# Nanobody mutations against a Mycobacteriaceae HTH iclR-type domain-containing protein

Target, an HTH iclR-type domain-containing protein (possibly a single domain of it): MIRSLQRGLRIINVVAAHGPLHAKPVARQVGVPLPTAYHLLRTLVHDGYLIRLDDGSYVLGGRLDWTGFATAPAESRSLASVNEAG

Starting nanobody, numbered sequentially like the target: AVQLQASGGGFVQPGGSLRLSCAASGFTSGGYLDGWFRQAPGKEREFVSSIYIRSGRTNYADSVKGRFTISRDNSKNTVYLQMNSLRAEDTATYYCAKVARSDPTTAKTYWGQGTQVTVSS

Computed backbone of the complex, before any changes:
Amino acid sequence: MIRSLQRGLRIINVVAAHGPLHAKPVARQVGVPLPTAYHLLRTLVHDGYLIRLDDGSYVLGGRLDWTGFATAPAESRSLASVNEAG
Amino acid sequence: AVQLQASGGGFVQPGGSLRLSCAASGFTSGGYLDGWFRQAPGKEREFVSSIYIRSGRTNYADSVKGRFTISRDNSKNTVYLQMNSLRAEDTATYYCAKVARSDPTTAKTYWGQGTQVTVSS
Repeated sequence: MIRSLQRGLRIINVVAAHGPLHAKPVARQVGVPLPTAYHLLRTLVHDGYLIRLDDGSYVLGGRLDWTGFATAPAESRSLASVNEAG
Repeated sequence: AVQLQASGGGFVQPGGSLRLSCAASGFTSGGYLDGWFRQAPGKEREFVSSIYIRSGRTNYADSVKGRFTISRDNSKNTVYLQMNSLRAEDTATYYCAKVARSDPTTAKTYWGQGTQVTVSS
């Protein structure tokens, strides 16, 4: 089991259920130190799974906002089908 | 230029209902998330509700769950907030927000003018 992957997936689920959320509530709900949450959040934003808003909170990224969510990752779908929304 | 027009505020008794609307124009693409925020005097602006434009997924602040409903009319690019069972604590200036992508990873929030909601007997 890859710990960083599990934690990244948990972050996505927490943001989906309770977003918009800032990093501190994310870290608390996932059960990781805040620096770890920032690292994971940065990766998830970089790869399009989350978007960071200009107030510093996080919401689902365009790779995830395409189905009525219980989503497949955007990579299993063409980026073009998600790209128009995000 | 992005333009947001919010309306529907007013005075209402506790237990009453109001429906806010916010029409948005100036987006050619990149519209991602619509939201409602509120700010009471002496308090920080707080999140009320949001709706993802593509999927229709919604989120609500705990204080309004079960009482408020966000929705969109995609053909009019208009977001609504149906507010039922209003309480004195819901008194605030309500702001609509439109989040648009500038690229796949970042987004900018555009704010409308506020509309006043006052719940008082």

All structures and effects on binding described here were computed, not measured.

Trial 1. The mutation T109K replaced a CDR3 threonine whose backbone and side chain both hydrogen-bonded to target D54. Built from the starting design, the first baseline, this variant was the weaker predicted binder. The pose shifted and K109 only grazed target L53, D54 and D55, so the lysine apparently gave up the hydrogen bonds without finding a new partner.

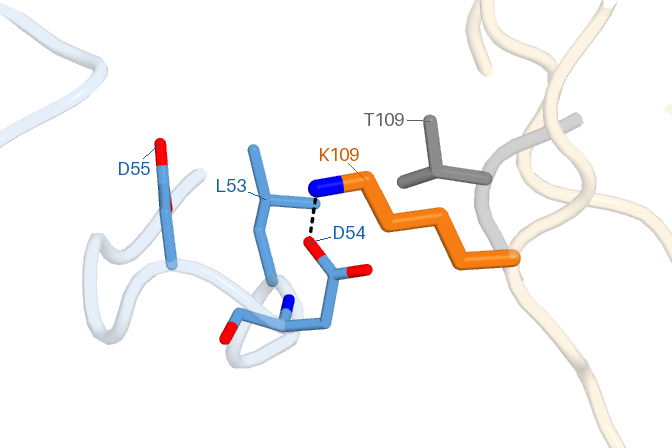
T109K beside target L53, D54 and D55, with the old side chain gray, the new one orange and target residues blue. Here and below, any dashes link polar atoms that lie close in one sampled model; only those that persist from model to model count as bonds in the text.

Trial 2. R57L and N59L changed two CDR2 residues. R57 had rested against target A16 and F69 and hydrogen-bonded to the A16 backbone, while N59 had bonded to the backbone of target A16, A17 and G19. With both leucines, the computed result was a large loss of binding. No reliable pose emerged. Leucine side chains cannot form hydrogen bonds, which may explain the loss.

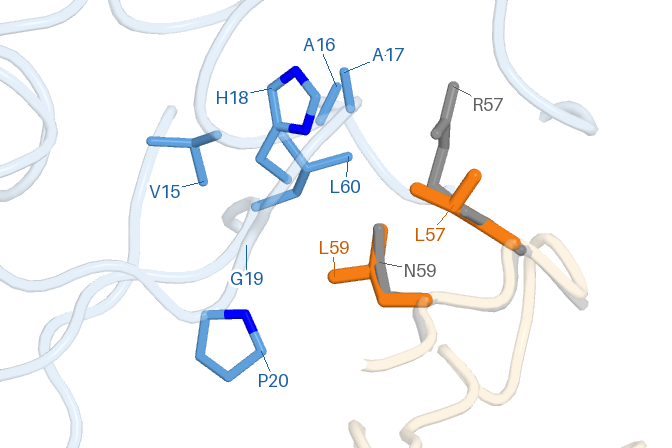
R57L and N59L, overlaid on the earlier pose, near target V15 to P20.

Trial 3. R57S alone shortened the arginine that reached target A16 and F69. It was predicted to impair binding severely. The binder could not be placed with confidence. Serine is polar but probably too short to span the same distance.

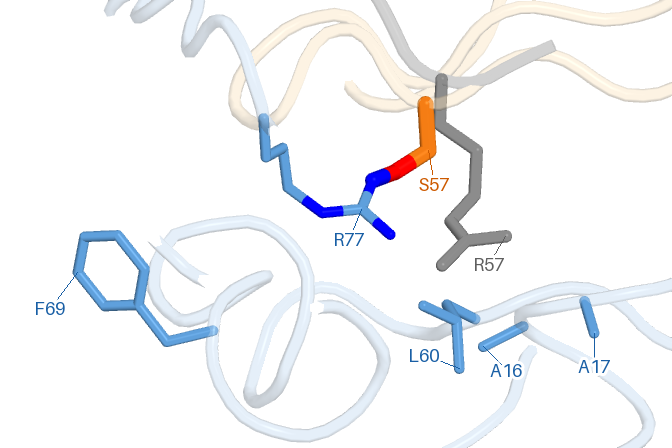
R57S with target A16, A17, L60 and F69.

Trial 4. T105L altered a CDR3 threonine that lay against H46 in a target helix. The variant was modelled as a much weaker binder than the baseline. Its pose was uncertain, so contacts offered no explanation, though leucine may have been too bulky or too nonpolar for this spot.

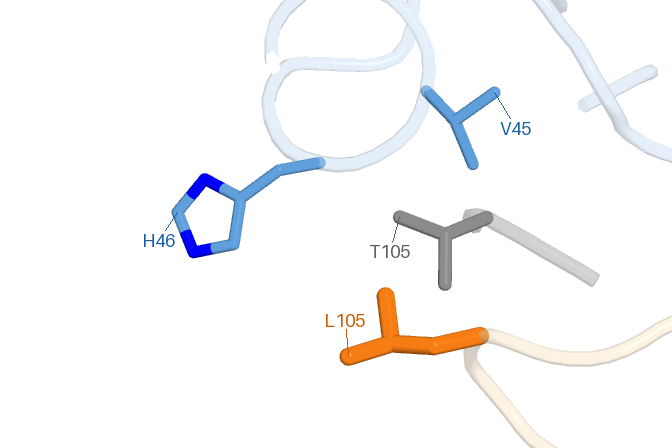
T105L, overlaid on the earlier pose, beside target V45 and H46.

Trial 5. S50M lengthened a CDR2 serine that only brushed target P20. The predicted result was a large improvement in binding, and the variant became the baseline. M50 nestled against target G19, P20 and V59, while binder N59 lost its hydrogen bond to A17 and its packing against G19. The flexible, nonpolar methionine probably filled space between the target's loop and strand, outweighing those losses.

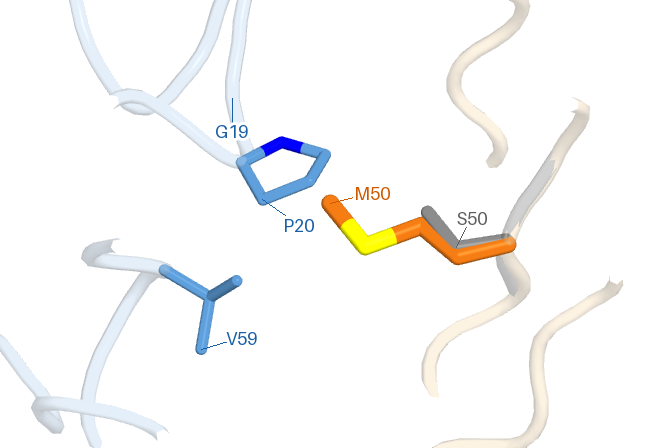
S50M with target G19, P20 and V59.

Trial 6. N59I removed the amide that still hydrogen-bonded to the backbone of target A16 and G19. In the prediction, it greatly impaired binding. No dependable pose was found. This target loop offered polar backbone groups, which a branched hydrocarbon side chain presumably left unsatisfied.

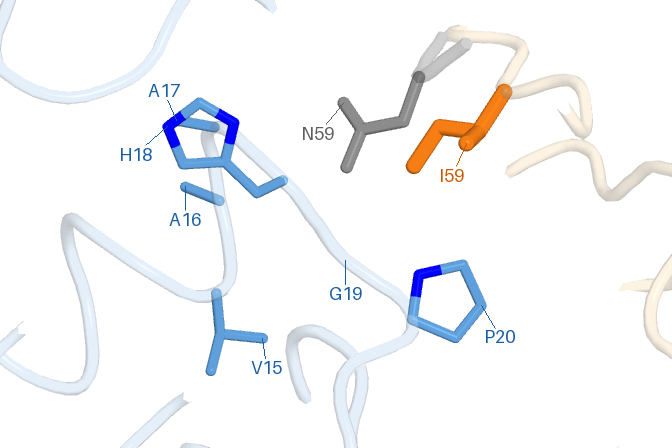
N59I beside target V15 to P20.

Trial 7. Y52F was paired with K108H. In CDR2, Y52 had packed against target V59, L60 and D65 and hydrogen-bonded to the L60 backbone, whereas K108 in CDR3 had hardly touched target D54. This variant was a weaker predicted binder than the baseline. F52 stayed against L60 and D65 but lost the hydrogen bond and the V59 contact, and H108 remained peripheral. The missing hydroxyl was the likelier cause, although the trial did not separate the mutations.

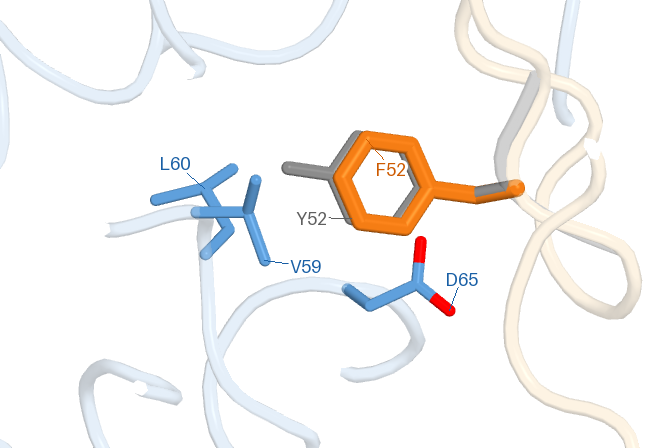
Y52F with target V59, L60 and D65, the old binder overlaid on the new pose.

Trial 8. S55P and N59D replaced a CDR2 serine hydrogen-bonded to target D65 and the asparagine bonded to target A16 and G19. Together they brought a large computed loss of binding. The pose was unresolved. Aspartate cannot donate hydrogen bonds to backbone carbonyls, and proline lacks a hydroxyl and constrains the loop, so either could have been responsible.

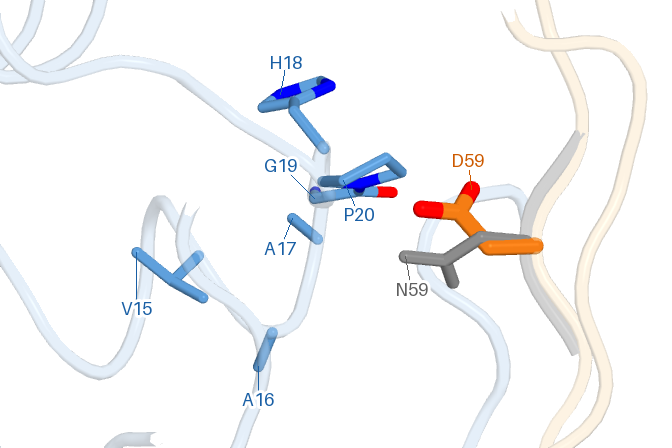
N59D, overlaid on the earlier pose, near target V15 to P20.

Trial 9. M50S and T109L removed the methionine lying against target G19, P20 and V59 and the threonine whose backbone bonded to target D54. The pair was predicted to weaken binding sharply. No trustworthy pose remained. Losing the methionine's packing probably contributed, but the starting design had held a pose with S50, so T109L may have added to the damage.

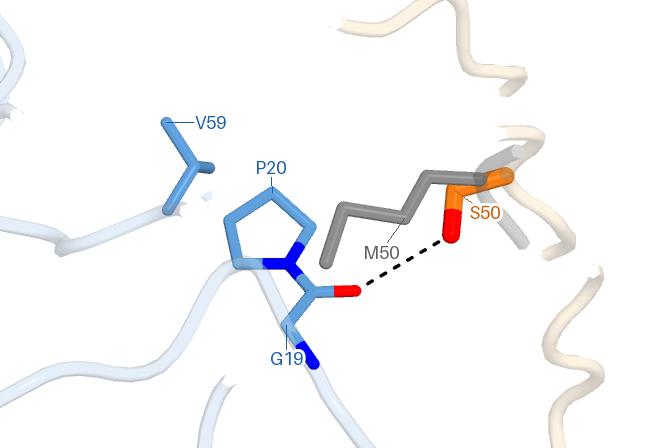
M50S with target G19, P20 and V59.

Trial 10. R57I and N59M made two polar CDR2 positions hydrophobic. In this baseline, R57 touched target L60 and bonded to the backbone of A16 and A72, while N59 bonded to that of A16 and G19. The variant was by far the weaker modelled binder. In a shifted pose, I57 had no stable target contact and M59 lay against A16, H18 and G19. Nonpolar packing seemed a poor substitute for the hydrogen bonds.

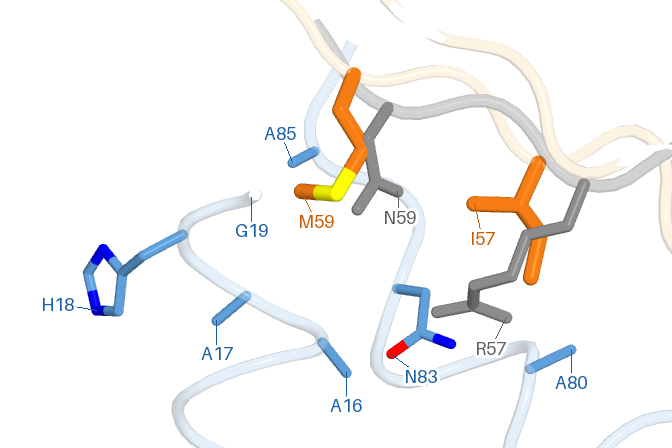
R57I and N59M with target A16 to G19, A80, N83 and A85.

Trial 11. Y32A came with K108Q. Y32 in CDR1 had packed against target I51, G61 and D65 and hydrogen-bonded to the backbone of L60, G61 and G62, while K108 had only skimmed target D54. The expected result was a loss of binding. A32 scarcely reached I51 and D65, and Q108 stayed marginal. Binder S55 gained a backbone hydrogen bond to D65 and contact with target W66, perhaps partly offsetting the missing tyrosine.

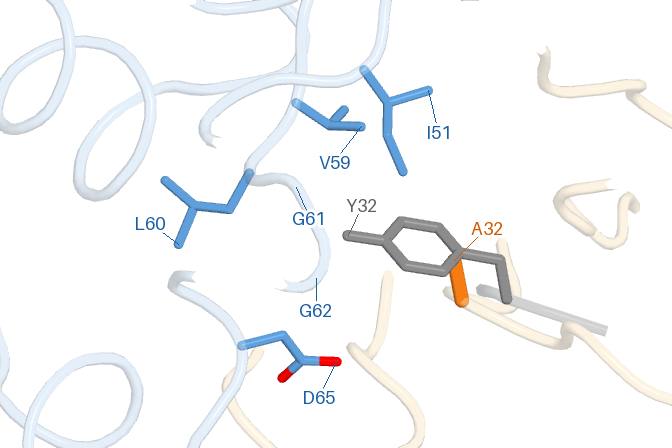
Y32A with target I51, V59 to G62 and D65.

Trial 12. T109N exchanged the threonine whose backbone bonded to target D54 for another polar residue. It was computed to impair binding. N109 packed against target L53 and D54 and hydrogen-bonded to D54, but the pose moved, and binder Y32 lost its bonds to target L60 and G61 and its packing against G61. The local gain apparently cost more elsewhere.

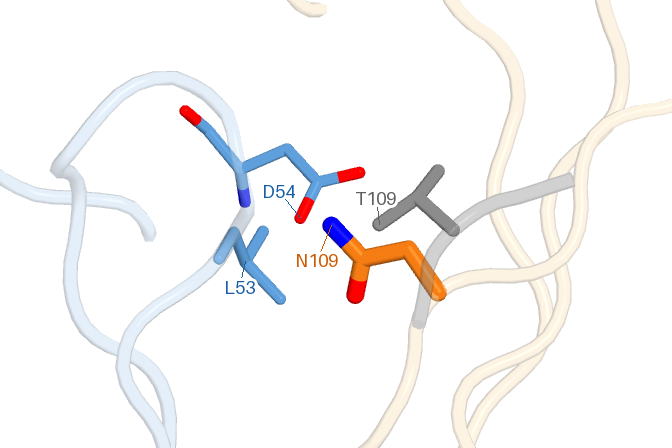
T109N beside target L53 and D54.

Trial 13. N59L, now on its own, replaced the asparagine bonded to the backbone of target A16 and G19. The variant was a far weaker predicted binder than the baseline. It had no convincing pose. Since leucine is close to asparagine in size, the amide's hydrogen bonding was probably what mattered.

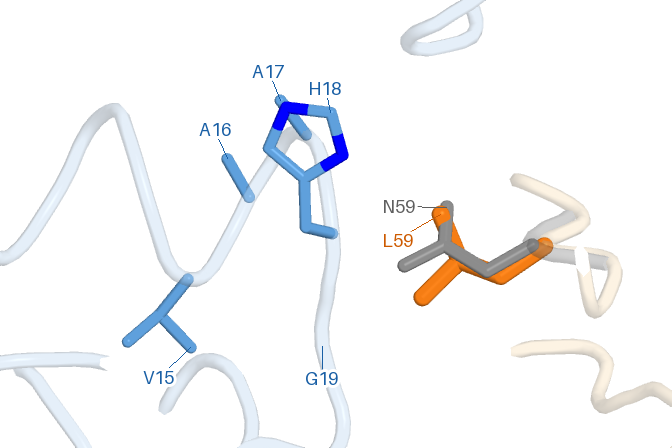
N59L, overlaid on the earlier pose, near target V15 to G19.

Trial 14. Y32E and L33M changed neighbors in CDR1. Y32 had touched target I51, G61 and D65 and bonded to the L60 to G62 backbone, and L33 had rested on target V59. A large loss of binding was the modelled result. M33 kept the V59 contact, but E32 retained only I51. Losing the tyrosine and bringing a negative charge toward D65 was a plausible cause, though L33M could not be excluded.

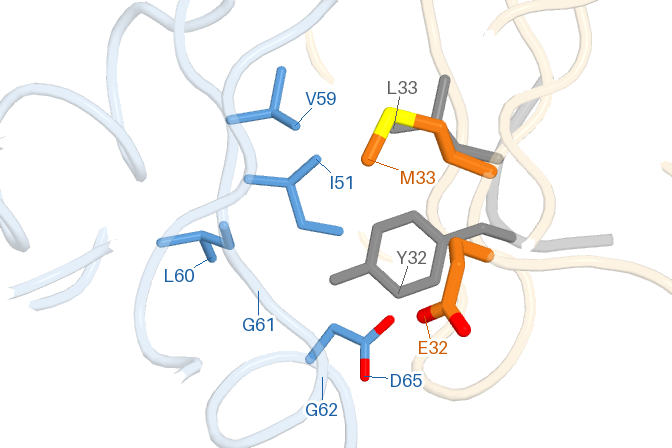
Y32E and L33M with target I51, V59 to G62 and D65.

Trial 15. Y32R and R54D replaced the same tyrosine and a CDR2 arginine that lay against target D65 and W66. They were predicted to impair binding heavily. The pose shifted, and R32 touched target I51 and G62 without the tyrosine's hydrogen bonds. D54 of the binder still met W66 but sat close to the likewise negative D65. Both the repulsion and the lost bonds may have contributed.

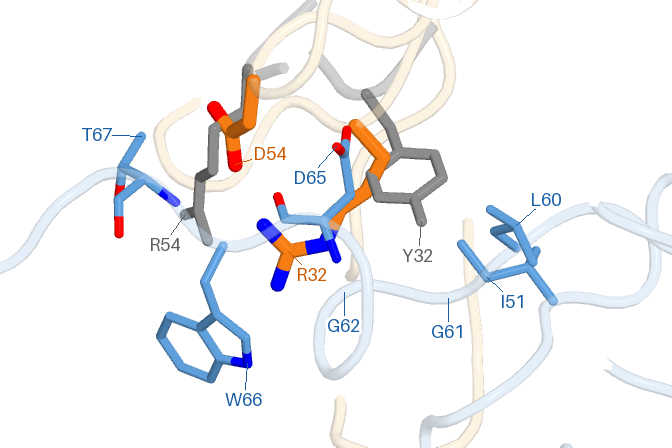
Y32R and R54D with target I51, G62, D65 and W66.

Trial 16. S55G and T109K replaced the serine hydrogen-bonded to target D65 and the threonine whose backbone bonded to target D54. This variant was the stronger predicted binder and became the baseline. G55 only lightly touched target D65 and W66, while K109 kept the backbone bond and formed a salt bridge with target D55. Elsewhere, binder R54 gained a salt bridge with D65, R57 a bond to the target F69 backbone, and T105 a backbone-to-backbone bond with target R52. Glycine may have let CDR2 settle differently. T109K had been unfavorable in trial 1, so any benefit from it probably depended on M50 or G55.

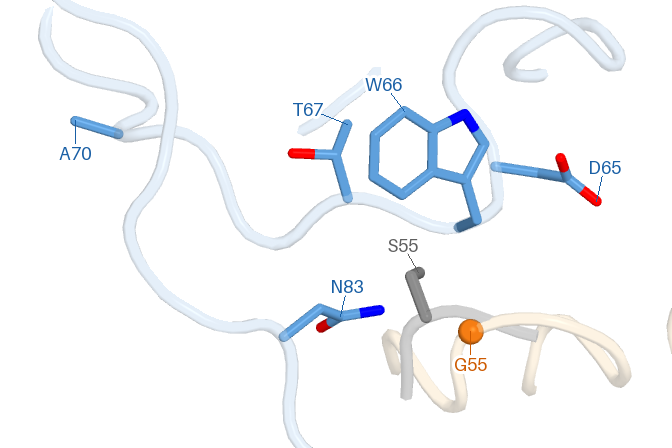
S55G with target D65, W66 and T67.

Trial 17. Y52F, this time alone, removed the hydroxyl from the tyrosine that touched target V59, L60 and D65 and bonded to the L60 backbone. The computed result was a large loss of binding. F52 kept V59 and L60, but the pose shifted. Binder Y32 lost its contact with D65, R54 its salt bridge, and R57 its bond to target F69. The hydroxyl therefore seemed to help hold the surrounding interface in register.

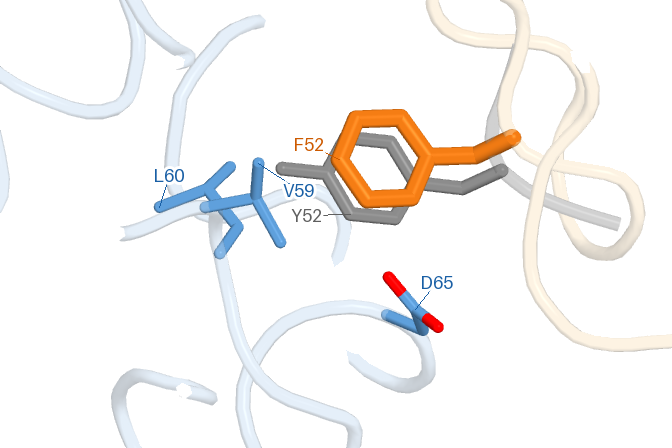
Y52F with target V59, L60 and D65.

Trial 18. Y52L and T106F changed that tyrosine and a CDR3 threonine in faint contact with target I51 and R52. The combination was predicted to reduce binding greatly. The binder's placement was unreliable. Leucine lacks both the ring and the hydroxyl, so the loss fitted the earlier results at position 52, although the bulky F106 may also have interfered.

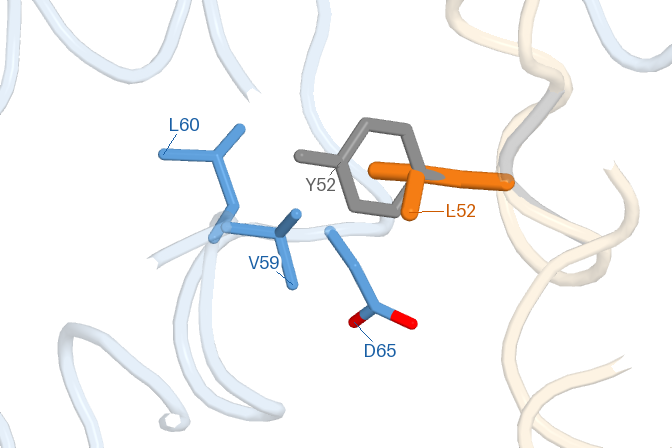
Y52L, overlaid on the earlier pose, with target V59, L60 and D65.

The best design came from trial 16 and carried S50M, S55G and T109K. It was predicted to bind far better than the starting nanobody, with moderate confidence in the modelled interface.

Final sequence: AVQLQASGGGFVQPGGSLRLSCAASGFTSGGYLDGWFRQAPGKEREFVSMIYIRGGRTNYADSVKGRFTISRDNSKNTVYLQMNSLRAEDTATYYCAKVARSDPTTAKKYWGQGTQVTVSS

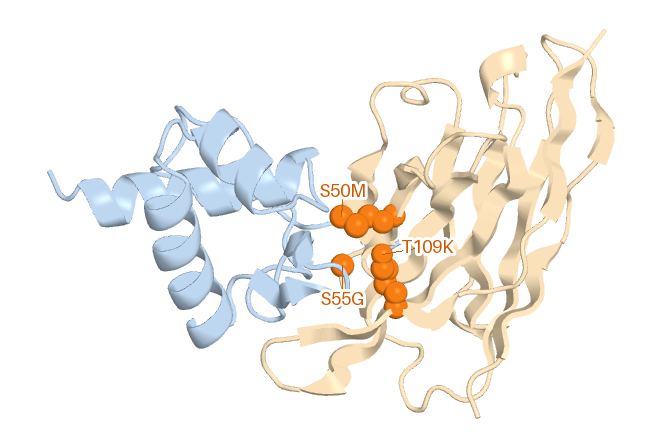
The final complex, with the target pale blue, the binder pale orange and the mutated positions shown as orange spheres.

The predictions favored a binder that hydrogen-bonded to the target's exposed backbone and covered the nonpolar surface beside it. Tyrosines at binder positions 32 and 52 did both around target V59 to G62. Asparagine at 59 served the backbone of target A16 and G19, and a long arginine at 57 reached that of T67 and F69 in the final design. Methionine at 50, against target G19, P20 and V59, gave the only gain traced to a single mutation. The binder's positive R54 and K109 paired with target D65 and D55, respectively, although K109 was favored only alongside M50 and G55. In CDR3, the backbones of T105 and A107 bonded along target R52 to D54.

The predictions disfavored hydrophobic replacements at 57 and 59, serine at 57, leucine at 105, asparagine at 109 and loss of the Y52 hydroxyl. On the less direct evidence of paired mutations, they also disfavored replacing Y32 or placing acidic side chains at 32, 54 or 59.